The binder covers a largely hydrophobic patch of helices, edged by loops and a few charged side chains, on a DisA/LigA helix-hairpin-helix motif domain-containing protein from Perciformes. The sequence shown may be one domain of that protein.

Target sequence: MFPLGCVSSLCPKRHGGTSSRLLDPLVLALVQHVPGVGRVKALALLERFSSIQQLCNAAPAQLEPIVGQAAAQQIHGFFHKDTAAGT

Starting antibody Fv: VH: EVQLVESGGDLVKPGGSLKLSCAASGFSFSFYLMSWVRQTPDKRLEWVATIFNPAPIIYYPDTVKGRFTISRDNAKNTLYLQMSSLKSEDTAMYYCTRRDINSFRGQYGLDYWGQGTSVTVSS VL: NIMMTQSPSSLAVSAGEKVTMNCKSSQSLLYEDFNLNGLAWYQQKPGQSPKLLIYWASNRYSGVPDRFTGSGSGTDFTLTISSVQTEDLAVYYCHQDYDHKSPTFGGGTKLEIK

In silico complex, binder last:
Amino acid sequence: MFPLGCVSSLCPKRHGGTSSRLLDPLVLALVQHVPGVGRVKALALLERFSSIQQLCNAAPAQLEPIVGQAAAQQIHGFFHKDTAAGT
Amino acid sequence: EVQLVESGGDLVKPGGSLKLSCAASGFSFSFYLMSWVRQTPDKRLEWVATIFNPAPIIYYPDTVKGRFTISRDNAKNTLYLQMSSLKSEDTAMYYCTRRDINSFRGQYGLDYWGQGTSVTVSS
Amino acid sequence: NIMMTQSPSSLAVSAGEKVTMNCKSSQSLLYEDFNLNGLAWYQQKPGQSPKLLIYWASNRYSGVPDRFTGSGSGTDFTLTISSVQTEDLAVYYCHQDYDHKSPTFGGGTKLEIK
């Protein structure tokens, strides 16, 4: 298992509104691999964020209104998994 | 600037093993889907393996499943392909290639390919 | 697996001519929710690695000249070169990543310049 790093310099800010018509379908499929994140929650995340790195750097408090507390903890844990946990 | 440099291609006998490497530089490796694609002597392109961060998520075609193992080391910016039980049909140029999975909206596809490393499986 | 069929397998034209080549998939590549097709075109010049030309069926990748146009949707796709240049001598491949668990390539169209 590889460590997941979040690099803040690679998290561009999102500008303006978003349409699901412009989203990368592969990224939608990948976000759904996070435990507790189905299609509805994944689309909501992709609406509010512009990149995986931005999502990775989001605090649980930013995620909770979008996906709920359980999914927010799953997302945060998924992106901040520590190599000490059993690589 | 982006670089992908494959190495480890060789002449091997059927049933043999070989490990390919792809050294990446000039981009944030961990935010890219990485794939191996091979080009057979008749110039056909065949997908061989894909690895997605962070889990990782890994896919193979049935033709190599159980014989090939893709892996990556994000700390070393290196992609690997461990090949075993090699057959004559595995003779090809093996390319390392990338796809951006970080941006939700951007320019997509396998947007950079290495120069390839040649694998020949022959008696 | 989604089968990708390209036609013609080869063609030769004079510089300045218009070229059209086709790619057909065995099932739809359209993500209806996104109105996007999981189809890309790659160019491989002699002795070189493939290079991305077109993504999502009709979007030119950065640095690709305006003479390259991708079109089509669903199962039928076209790459058009409006005025072929000598440097366009290459094999052109279509590629589907609609099924990201099993992406596949077409057999290629070889373009020669008379």

All structures and binding effects described here are computed, not measured. Binder residues are marked HC (heavy chain) or LC (light chain), and unmarked residues belong to the target. Numbering is sequential along each chain.

## Variant 1

Problem: HC Phe52 rests on target Leu26 and Leu30, HC Ile57 on His33, and HC Arg105 on Leu22 and Leu23. What follows from mutating HC phenylalanine 52 to asparagine, isoleucine 57 to phenylalanine and arginine 105 to isoleucine?

Solution: Predicted binding is greatly reduced. The binder shifts, and although HC Phe57 reaches Leu30 and His33, HC Asn52 and HC Ile105 only graze the target. Poorer coverage of the leucines is a likely cause.

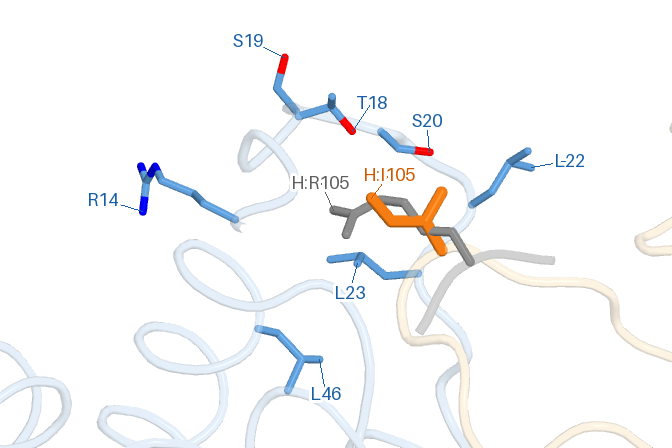
HC arginine 105 (gray) to isoleucine (orange), with target residues including Leu22 and Leu23 in blue. Dashes in these pictures mark polar contacts in a single prediction; the description keeps to bonds found in a majority of the models.

## Variant 2

Problem: LC Phe34, in CDR-L1, lies against Leu23, Pro25 and Leu28. What does LC phenylalanine 34 to tyrosine do?

Solution: It is expected to reduce affinity. The ring keeps its partners and LC Trp56 gains Pro25, so the contacts do not explain the loss. A hydroxyl may be costly to bury among these nonpolar residues.

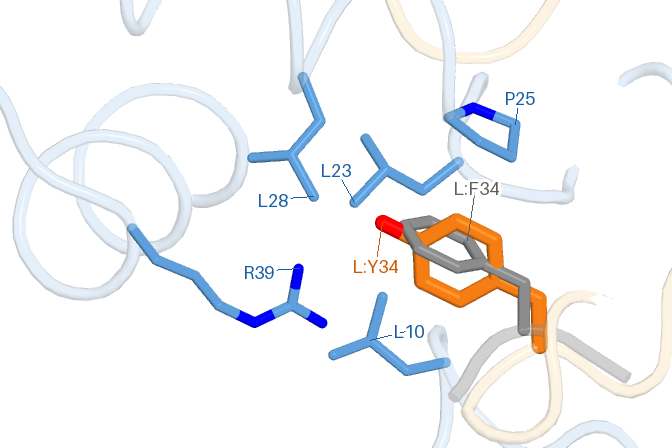
LC phenylalanine 34 to tyrosine near Leu23, Pro25 and Leu28, with the parent overlaid on the new pose.

## Variant 3

Problem: HC Phe31 contacts Ile52 and Gln53, whose backbone hydrogen-bonds to HC Asn102. HC Arg99 forms a salt bridge with Asp24 and touches Leu26. What if HC phenylalanine 31 goes to histidine, arginine 99 to tyrosine and asparagine 102 to leucine?

Solution: Predicted binding is sharply reduced. The binder cannot be placed reliably, so its new contacts are unknown. Plausibly, tyrosine cannot replace the charge, nor leucine the amide's hydrogen bonds.

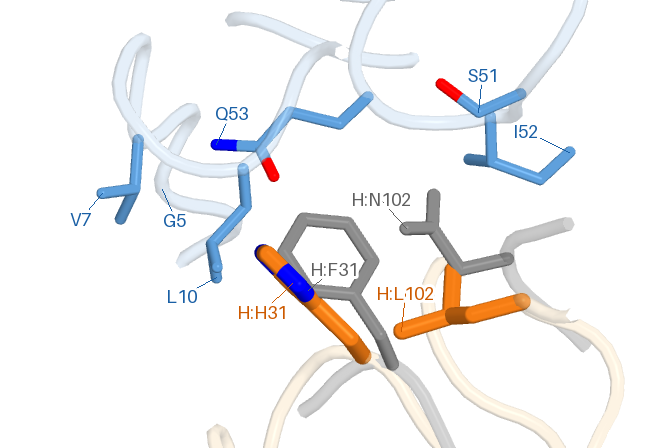
HC asparagine 102 to leucine and phenylalanine 31 to histidine near Ile52 and Gln53, overlaid on the parent's pose.

## Variant 4

Problem: LC His100, in CDR-L3, touches Leu26. How does LC histidine 100 to tyrosine fare?

Solution: The mutation is expected to enhance affinity and joins the parent sequence. Tyrosine keeps Leu26 and adds Ala29, suggesting that the larger ring covers more of this helix face.

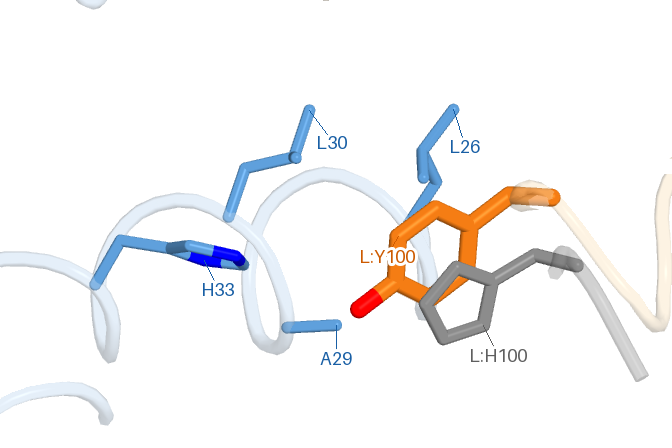
LC histidine 100 to tyrosine beside Leu26, Ala29, Leu30 and His33.

## Variant 5

Problem: HC Pro54 contacts Phe79, HC Ser103 grazes Val27, Ser50 and Ser51, and HC Tyr108 leans on Asp24. What comes of mutating HC proline 54 to phenylalanine, serine 103 to asparagine and tyrosine 108 to proline?

Solution: Predicted binding is improved, and all three mutations are carried forward. In a shifted pose, HC Phe54 nestles among Leu30, Ile52, Phe78 and Phe79, while LC Tyr100 gains Leu30 and a hydrogen bond to His33. The other two new residues make little contact. Filling the hydrophobic patch probably helps, though no mutation is tested alone.

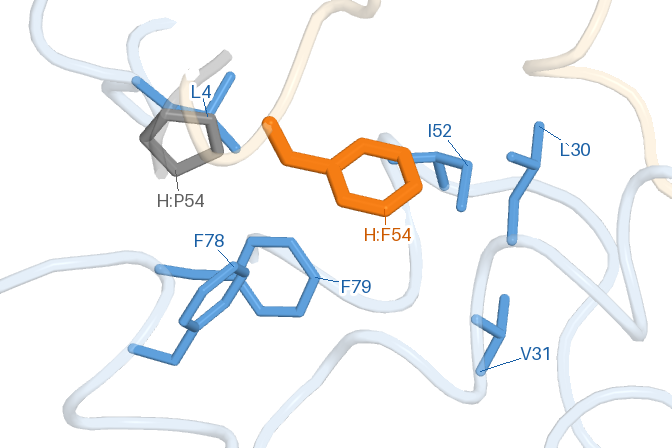
HC proline 54 to phenylalanine among Leu30, Ile52, Phe78 and Phe79.

## Variant 6

Problem: HC Gln107, in CDR-H3, has no lasting contact with the target. What is the effect of HC glutamine 107 to tyrosine?

Solution: Predicted binding is essentially unchanged, and the parent sequence stays. Tyrosine hydrogen-bonds to Arg21, perhaps gaining little over the bonds both would make with water.

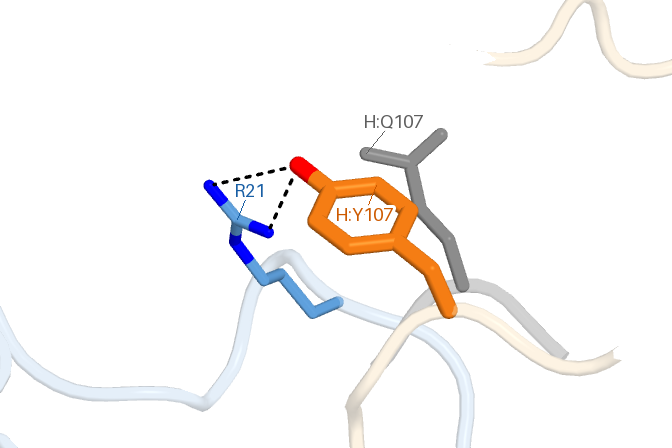
HC glutamine 107 to tyrosine beside Arg21.

## Variant 7

Problem: HC Asn102 bonds to the backbone of Ile52 and Gln53. HC Phe104 sits among Val27, Leu46 and Phe49 through Ile52, with backbone bonds to Asp24 and Ser50. LC Tyr31 touches Pro25, and LC Tyr100 meets Leu26, Ala29, Leu30 and His33. What happens with HC asparagine 102 to serine and phenylalanine 104 to tyrosine, plus LC tyrosine 31 to histidine and tyrosine 100 to phenylalanine?

Solution: Together they are expected to reduce affinity greatly. The pose moves, and hydrogen bonds to Gln53, Ser50, His33 and Arg21 disappear. A new bond from HC Tyr104 to the Phe49 backbone apparently cannot compensate.

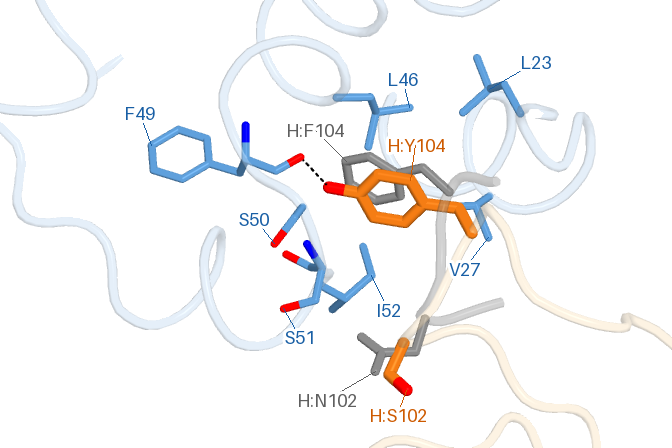
HC phenylalanine 104 to tyrosine and asparagine 102 to serine near Val27, Leu46, Phe49 and Ile52.

## Variant 8

Problem: LC Tyr31 rests on Pro25. Does LC tyrosine 31 to arginine make a difference?

Solution: Expected affinity stays about the same, and the mutation is not kept. Arginine still lies against Pro25, so its long aliphatic stem may substitute for the ring. Elsewhere, HC Phe104 gains Leu55 while LC Tyr100 loses its bond to His33.

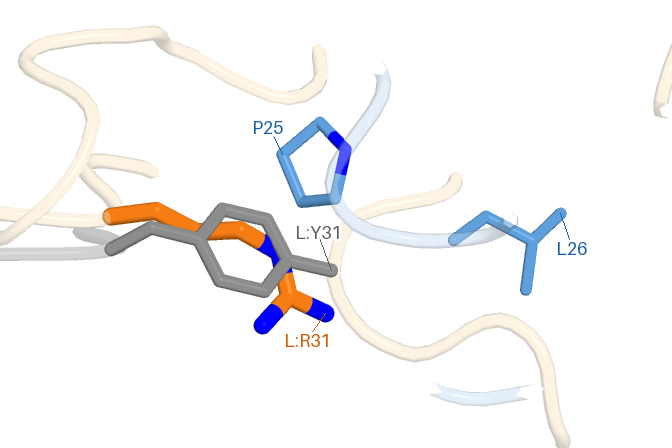
LC tyrosine 31 to arginine beside Pro25 and Leu26.

## Variant 9

Problem: HC Asn102 bonds to Ile52 and Gln53, and HC Arg105 runs along Arg21 to Leu23. LC Tyr31 touches Pro25, and LC Phe34 touches Leu23, Pro25 and Leu28. What results from HC asparagine 102 to aspartate and arginine 105 to threonine, with LC tyrosine 31 to phenylalanine and phenylalanine 34 to tyrosine?

Solution: A large reduction in affinity is predicted. Three positions keep their contacts, but HC Thr105 only brushes the loop and loses the Arg21 backbone bond. LC Tyr100 also lets go of Leu30 and His33. These losses may add to the cost of LC Tyr34, already unfavorable alone.

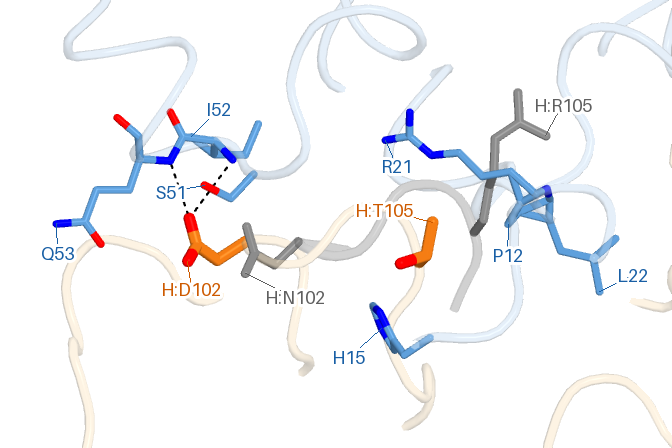
HC arginine 105 to threonine and asparagine 102 to aspartate near Arg21, Leu22, Ile52 and Gln53.

## Variant 10

Problem: HC Phe52 contacts Leu30, HC Tyr59 grazes His33, and neither HC Gln107 nor HC Asp111 has a stable partner. What about HC phenylalanine 52 to leucine, tyrosine 59 to tryptophan, glutamine 107 to tyrosine and aspartate 111 to glutamate?

Solution: This set is expected to enhance affinity, and all four enter the parent sequence. HC Tyr107 settles against Ser19, while the others make little or no contact. HC Ile101 gains Leu26 and Val27, and HC Phe31 gains Cys56, although HC Phe54 leaves Leu30. The benefit may come indirectly from better seating, since HC Tyr107 alone makes no clear difference.

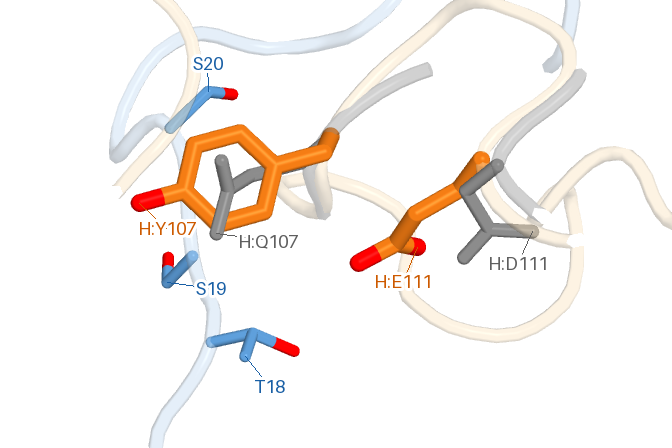
HC glutamine 107 to tyrosine and aspartate 111 to glutamate, shown with Thr18, Ser19 and Ser20.

## Variant 11

Problem: HC Ser28, in CDR-H1, just reaches Gln53. What does HC serine 28 to glutamine bring?

Solution: Predicted binding is about the same, so the parent sequence stands. The longer side chain still only skims Gln53, suggesting a peripheral position.

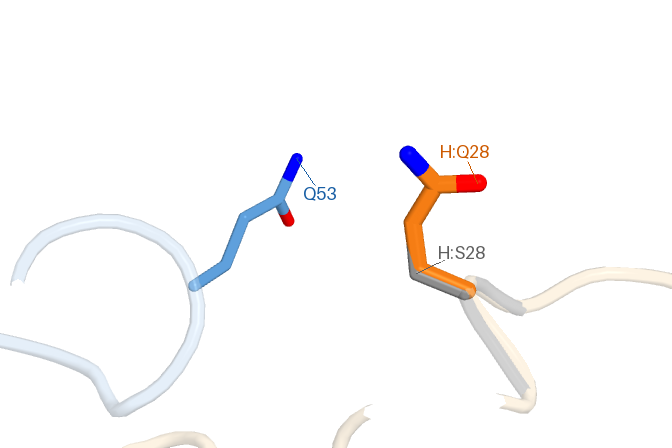
HC serine 28 to glutamine near Gln53, with the parent overlaid on the new pose.

## Variant 12

Problem: HC Pro108 grazes Asp24, and LC Asp97 grazes Leu26. LC Leu36 contacts Leu22 and Pro25, while LC Tyr100 covers Leu26, Ala29, Leu30 and His33. How does the binder respond to HC proline 108 to isoleucine, with LC leucine 36 to arginine, aspartate 97 to glutamate and tyrosine 100 to lysine?

Solution: Predicted binding is reduced. In an altered pose, LC Arg36 bonds to the Leu22 and Leu23 backbone but leaves Pro25. LC Lys100 loses Leu30 and His33, and LC Trp56 loses Leu22 and Asp24. The lost packing seems to outweigh the new hydrogen bonds.

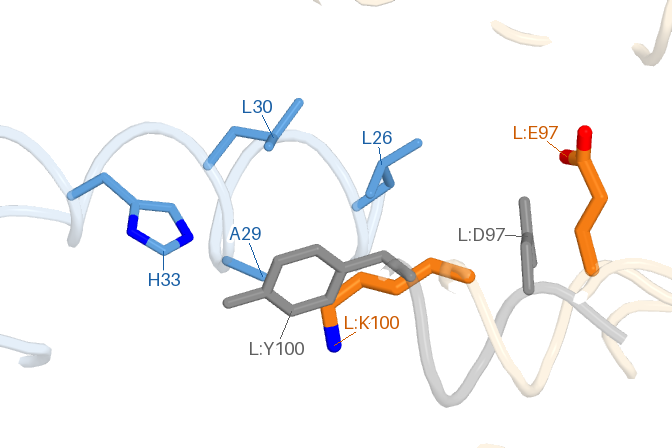
LC tyrosine 100 to lysine and aspartate 97 to glutamate, shown with Leu26, Ala29, Leu30 and His33.

## Variant 13

Problem: HC Trp59 brushes Leu30 and His33, HC Tyr107 contacts Ser19, LC Tyr31 contacts Pro25, and LC Asp33 forms a salt bridge with Arg39. What follows from HC tryptophan 59 to isoleucine and tyrosine 107 to histidine, plus LC tyrosine 31 to serine and aspartate 33 to leucine?

Solution: Expected affinity falls steeply. The binder shifts, and all four new residues make faint contact at most. Losing the salt bridge and the cover over Pro25 probably contributes.

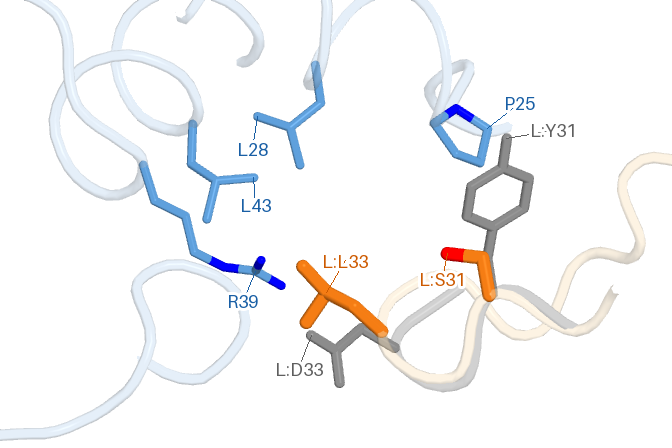
LC aspartate 33 to leucine and tyrosine 31 to serine near Pro25 and Arg39, with the parent overlaid on the new pose.

## Variant 14

Problem: HC Asn103 lightly touches Val27, Ser50 and Ser51. What does HC asparagine 103 to tyrosine do?

Solution: It is expected to reduce affinity. The ring lies against Arg14, a new contact that does not explain the decline. A bulky residue may be awkward between the anchoring HC Asn102 and HC Phe104.

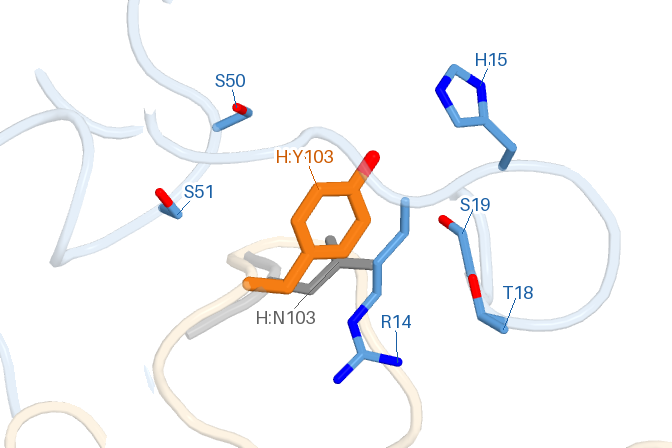
HC asparagine 103 to tyrosine near Arg14, Ser50 and Ser51.

## Variant 15

Problem: HC Ser28 grazes Gln53, and HC Phe31 covers Ile52, Gln53 and Cys56. HC Arg99 pairs with Asp24, and HC Asn102 bonds to Ile52 and Gln53. What happens with HC serine 28 to asparagine, phenylalanine 31 to arginine, arginine 99 to tyrosine and asparagine 102 to histidine?

Solution: Predicted binding is greatly reduced. As the pose shifts, HC Arg31 retains only a glancing contact with Gln53, and HC Tyr99 trades the salt bridge for a hydrogen bond. HC His102 touches Ser51 and Gln53 but bonds only through its backbone, to Ile52. Several anchors probably weaken at once.

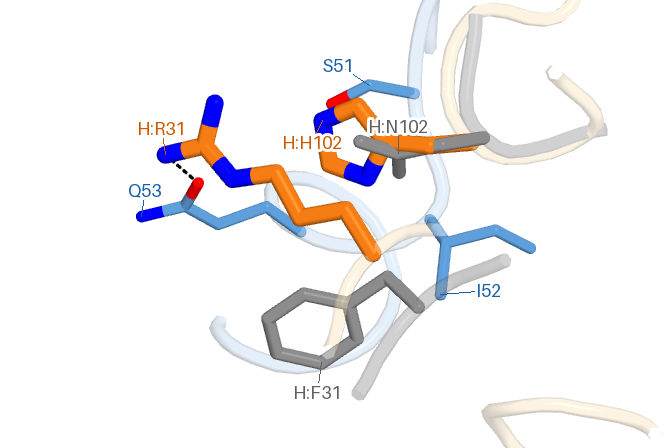
HC asparagine 102 to histidine and phenylalanine 31 to arginine near Ser51, Ile52 and Gln53, with the parent overlaid on the new pose.

## Variant 16

Problem: HC Ser30 and HC Pro56 lack stable contacts. HC Arg105 hydrogen-bonds to Ser19, Ser20 and Arg21 and lies along Arg21 to Leu23, while LC Leu36 touches Leu22 and Pro25. What comes of HC serine 30 to aspartate, proline 56 to alanine and arginine 105 to lysine, with LC leucine 36 to arginine?

Solution: The combination is expected to reduce affinity sharply. HC Lys105 loses those hydrogen bonds and Leu23, while LC Arg36 exchanges Pro25 for a bond to the Leu23 backbone. Positive charge alone at HC 105 may be insufficient to hold this loop, though the other mutations could share the blame.

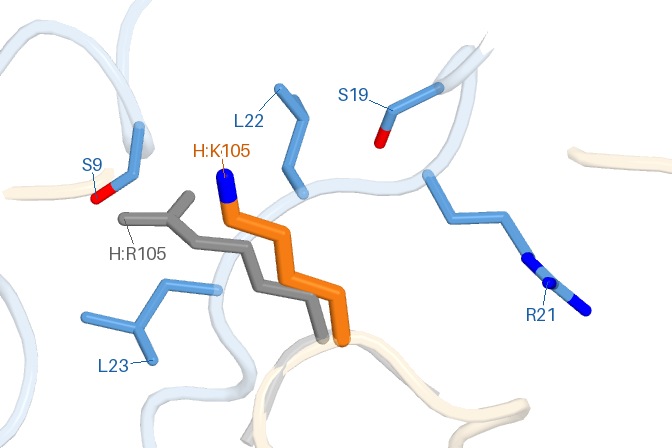
HC arginine 105 to lysine near Arg21, Leu22 and Leu23, with the parent overlaid on the new pose.

## Variant 17

Problem: HC Pro56 has no stable partner, HC Ile57 touches His33, HC Tyr107 touches Ser19, and LC Leu36 touches Leu22 and Pro25. What results from HC proline 56 to lysine, isoleucine 57 to valine and tyrosine 107 to valine, with LC leucine 36 to isoleucine?

Solution: Predicted binding is roughly unchanged, and the parent sequence is retained. HC Lys56 bonds to the backbone of Phe78, Lys81 and Gly86, and LC Ile36 keeps both partners, but the two valines scarcely reach the target. Gains and losses may cancel.

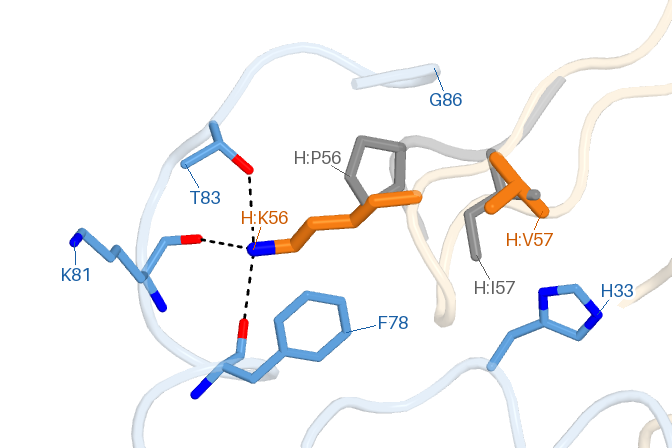
HC proline 56 to lysine and isoleucine 57 to valine near His33, Phe78, Lys81 and Gly86.

## What the predictions favor

Variant 10 is the best design overall, with predicted binding greatly improved over the start. It combines its own mutations with those of variants 4 and 5.

Final sequence: VH: EVQLVESGGDLVKPGGSLKLSCAASGFSFSFYLMSWVRQTPDKRLEWVATILNFAPIIWYPDTVKGRFTISRDNAKNTLYLQMSSLKSEDTAMYYCTRRDINNFRGYPGLEYWGQGTSVTVSS VL: NIMMTQSPSSLAVSAGEKVTMNCKSSQSLLYEDFNLNGLAWYQQKPGQSPKLLIYWASNRYSGVPDRFTGSGSGTDFTLTISSVQTEDLAVYYCHQDYDYKSPTFGGGTKLEIK

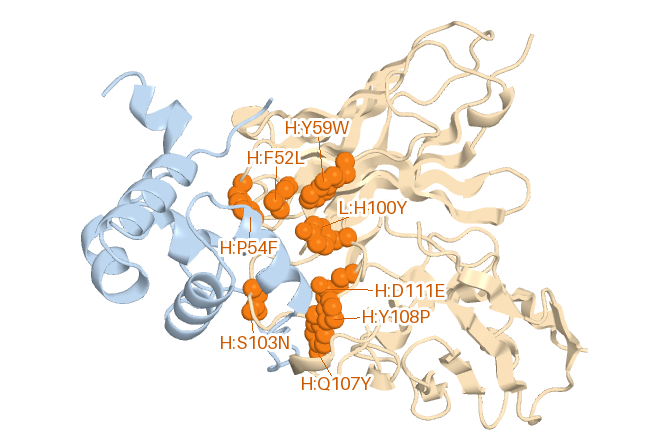
The final complex, with the target pale blue, the binder pale orange and side chains that differ from the start as orange spheres.

The predictions favor a CDR-H3 that combines hydrophobic packing with well-placed polar groups. HC Phe104 and HC Ile101 cover the nonpolar center, HC Arg99 pairs with Asp24, the small amide of HC Asn102 bonds to the Ile52 and Gln53 backbone, and the long HC Arg105 follows the loop from Ser19 to Leu23.

Around this core, they favor aromatic rings: HC Phe31 by Ile52, HC Phe54 against Phe78 and Phe79, LC Phe34 and LC Trp56 around Pro25, and LC Tyr100 along the helix from Leu26 to His33. An aliphatic residue at LC 36 and an acid at LC 33, facing Arg39, complete the rim. HC 28, HC 107 and LC 31 each tolerate the single mutation tried there.

They disfavor a hydroxyl on the LC 34 ring and a bulky tyrosine at HC 103. On the evidence of combined mutations only, they also argue against removing either salt bridge, replacing HC Asn102 or HC Arg105, or giving up hydrophobic packing for extra hydrogen bonds at the edge.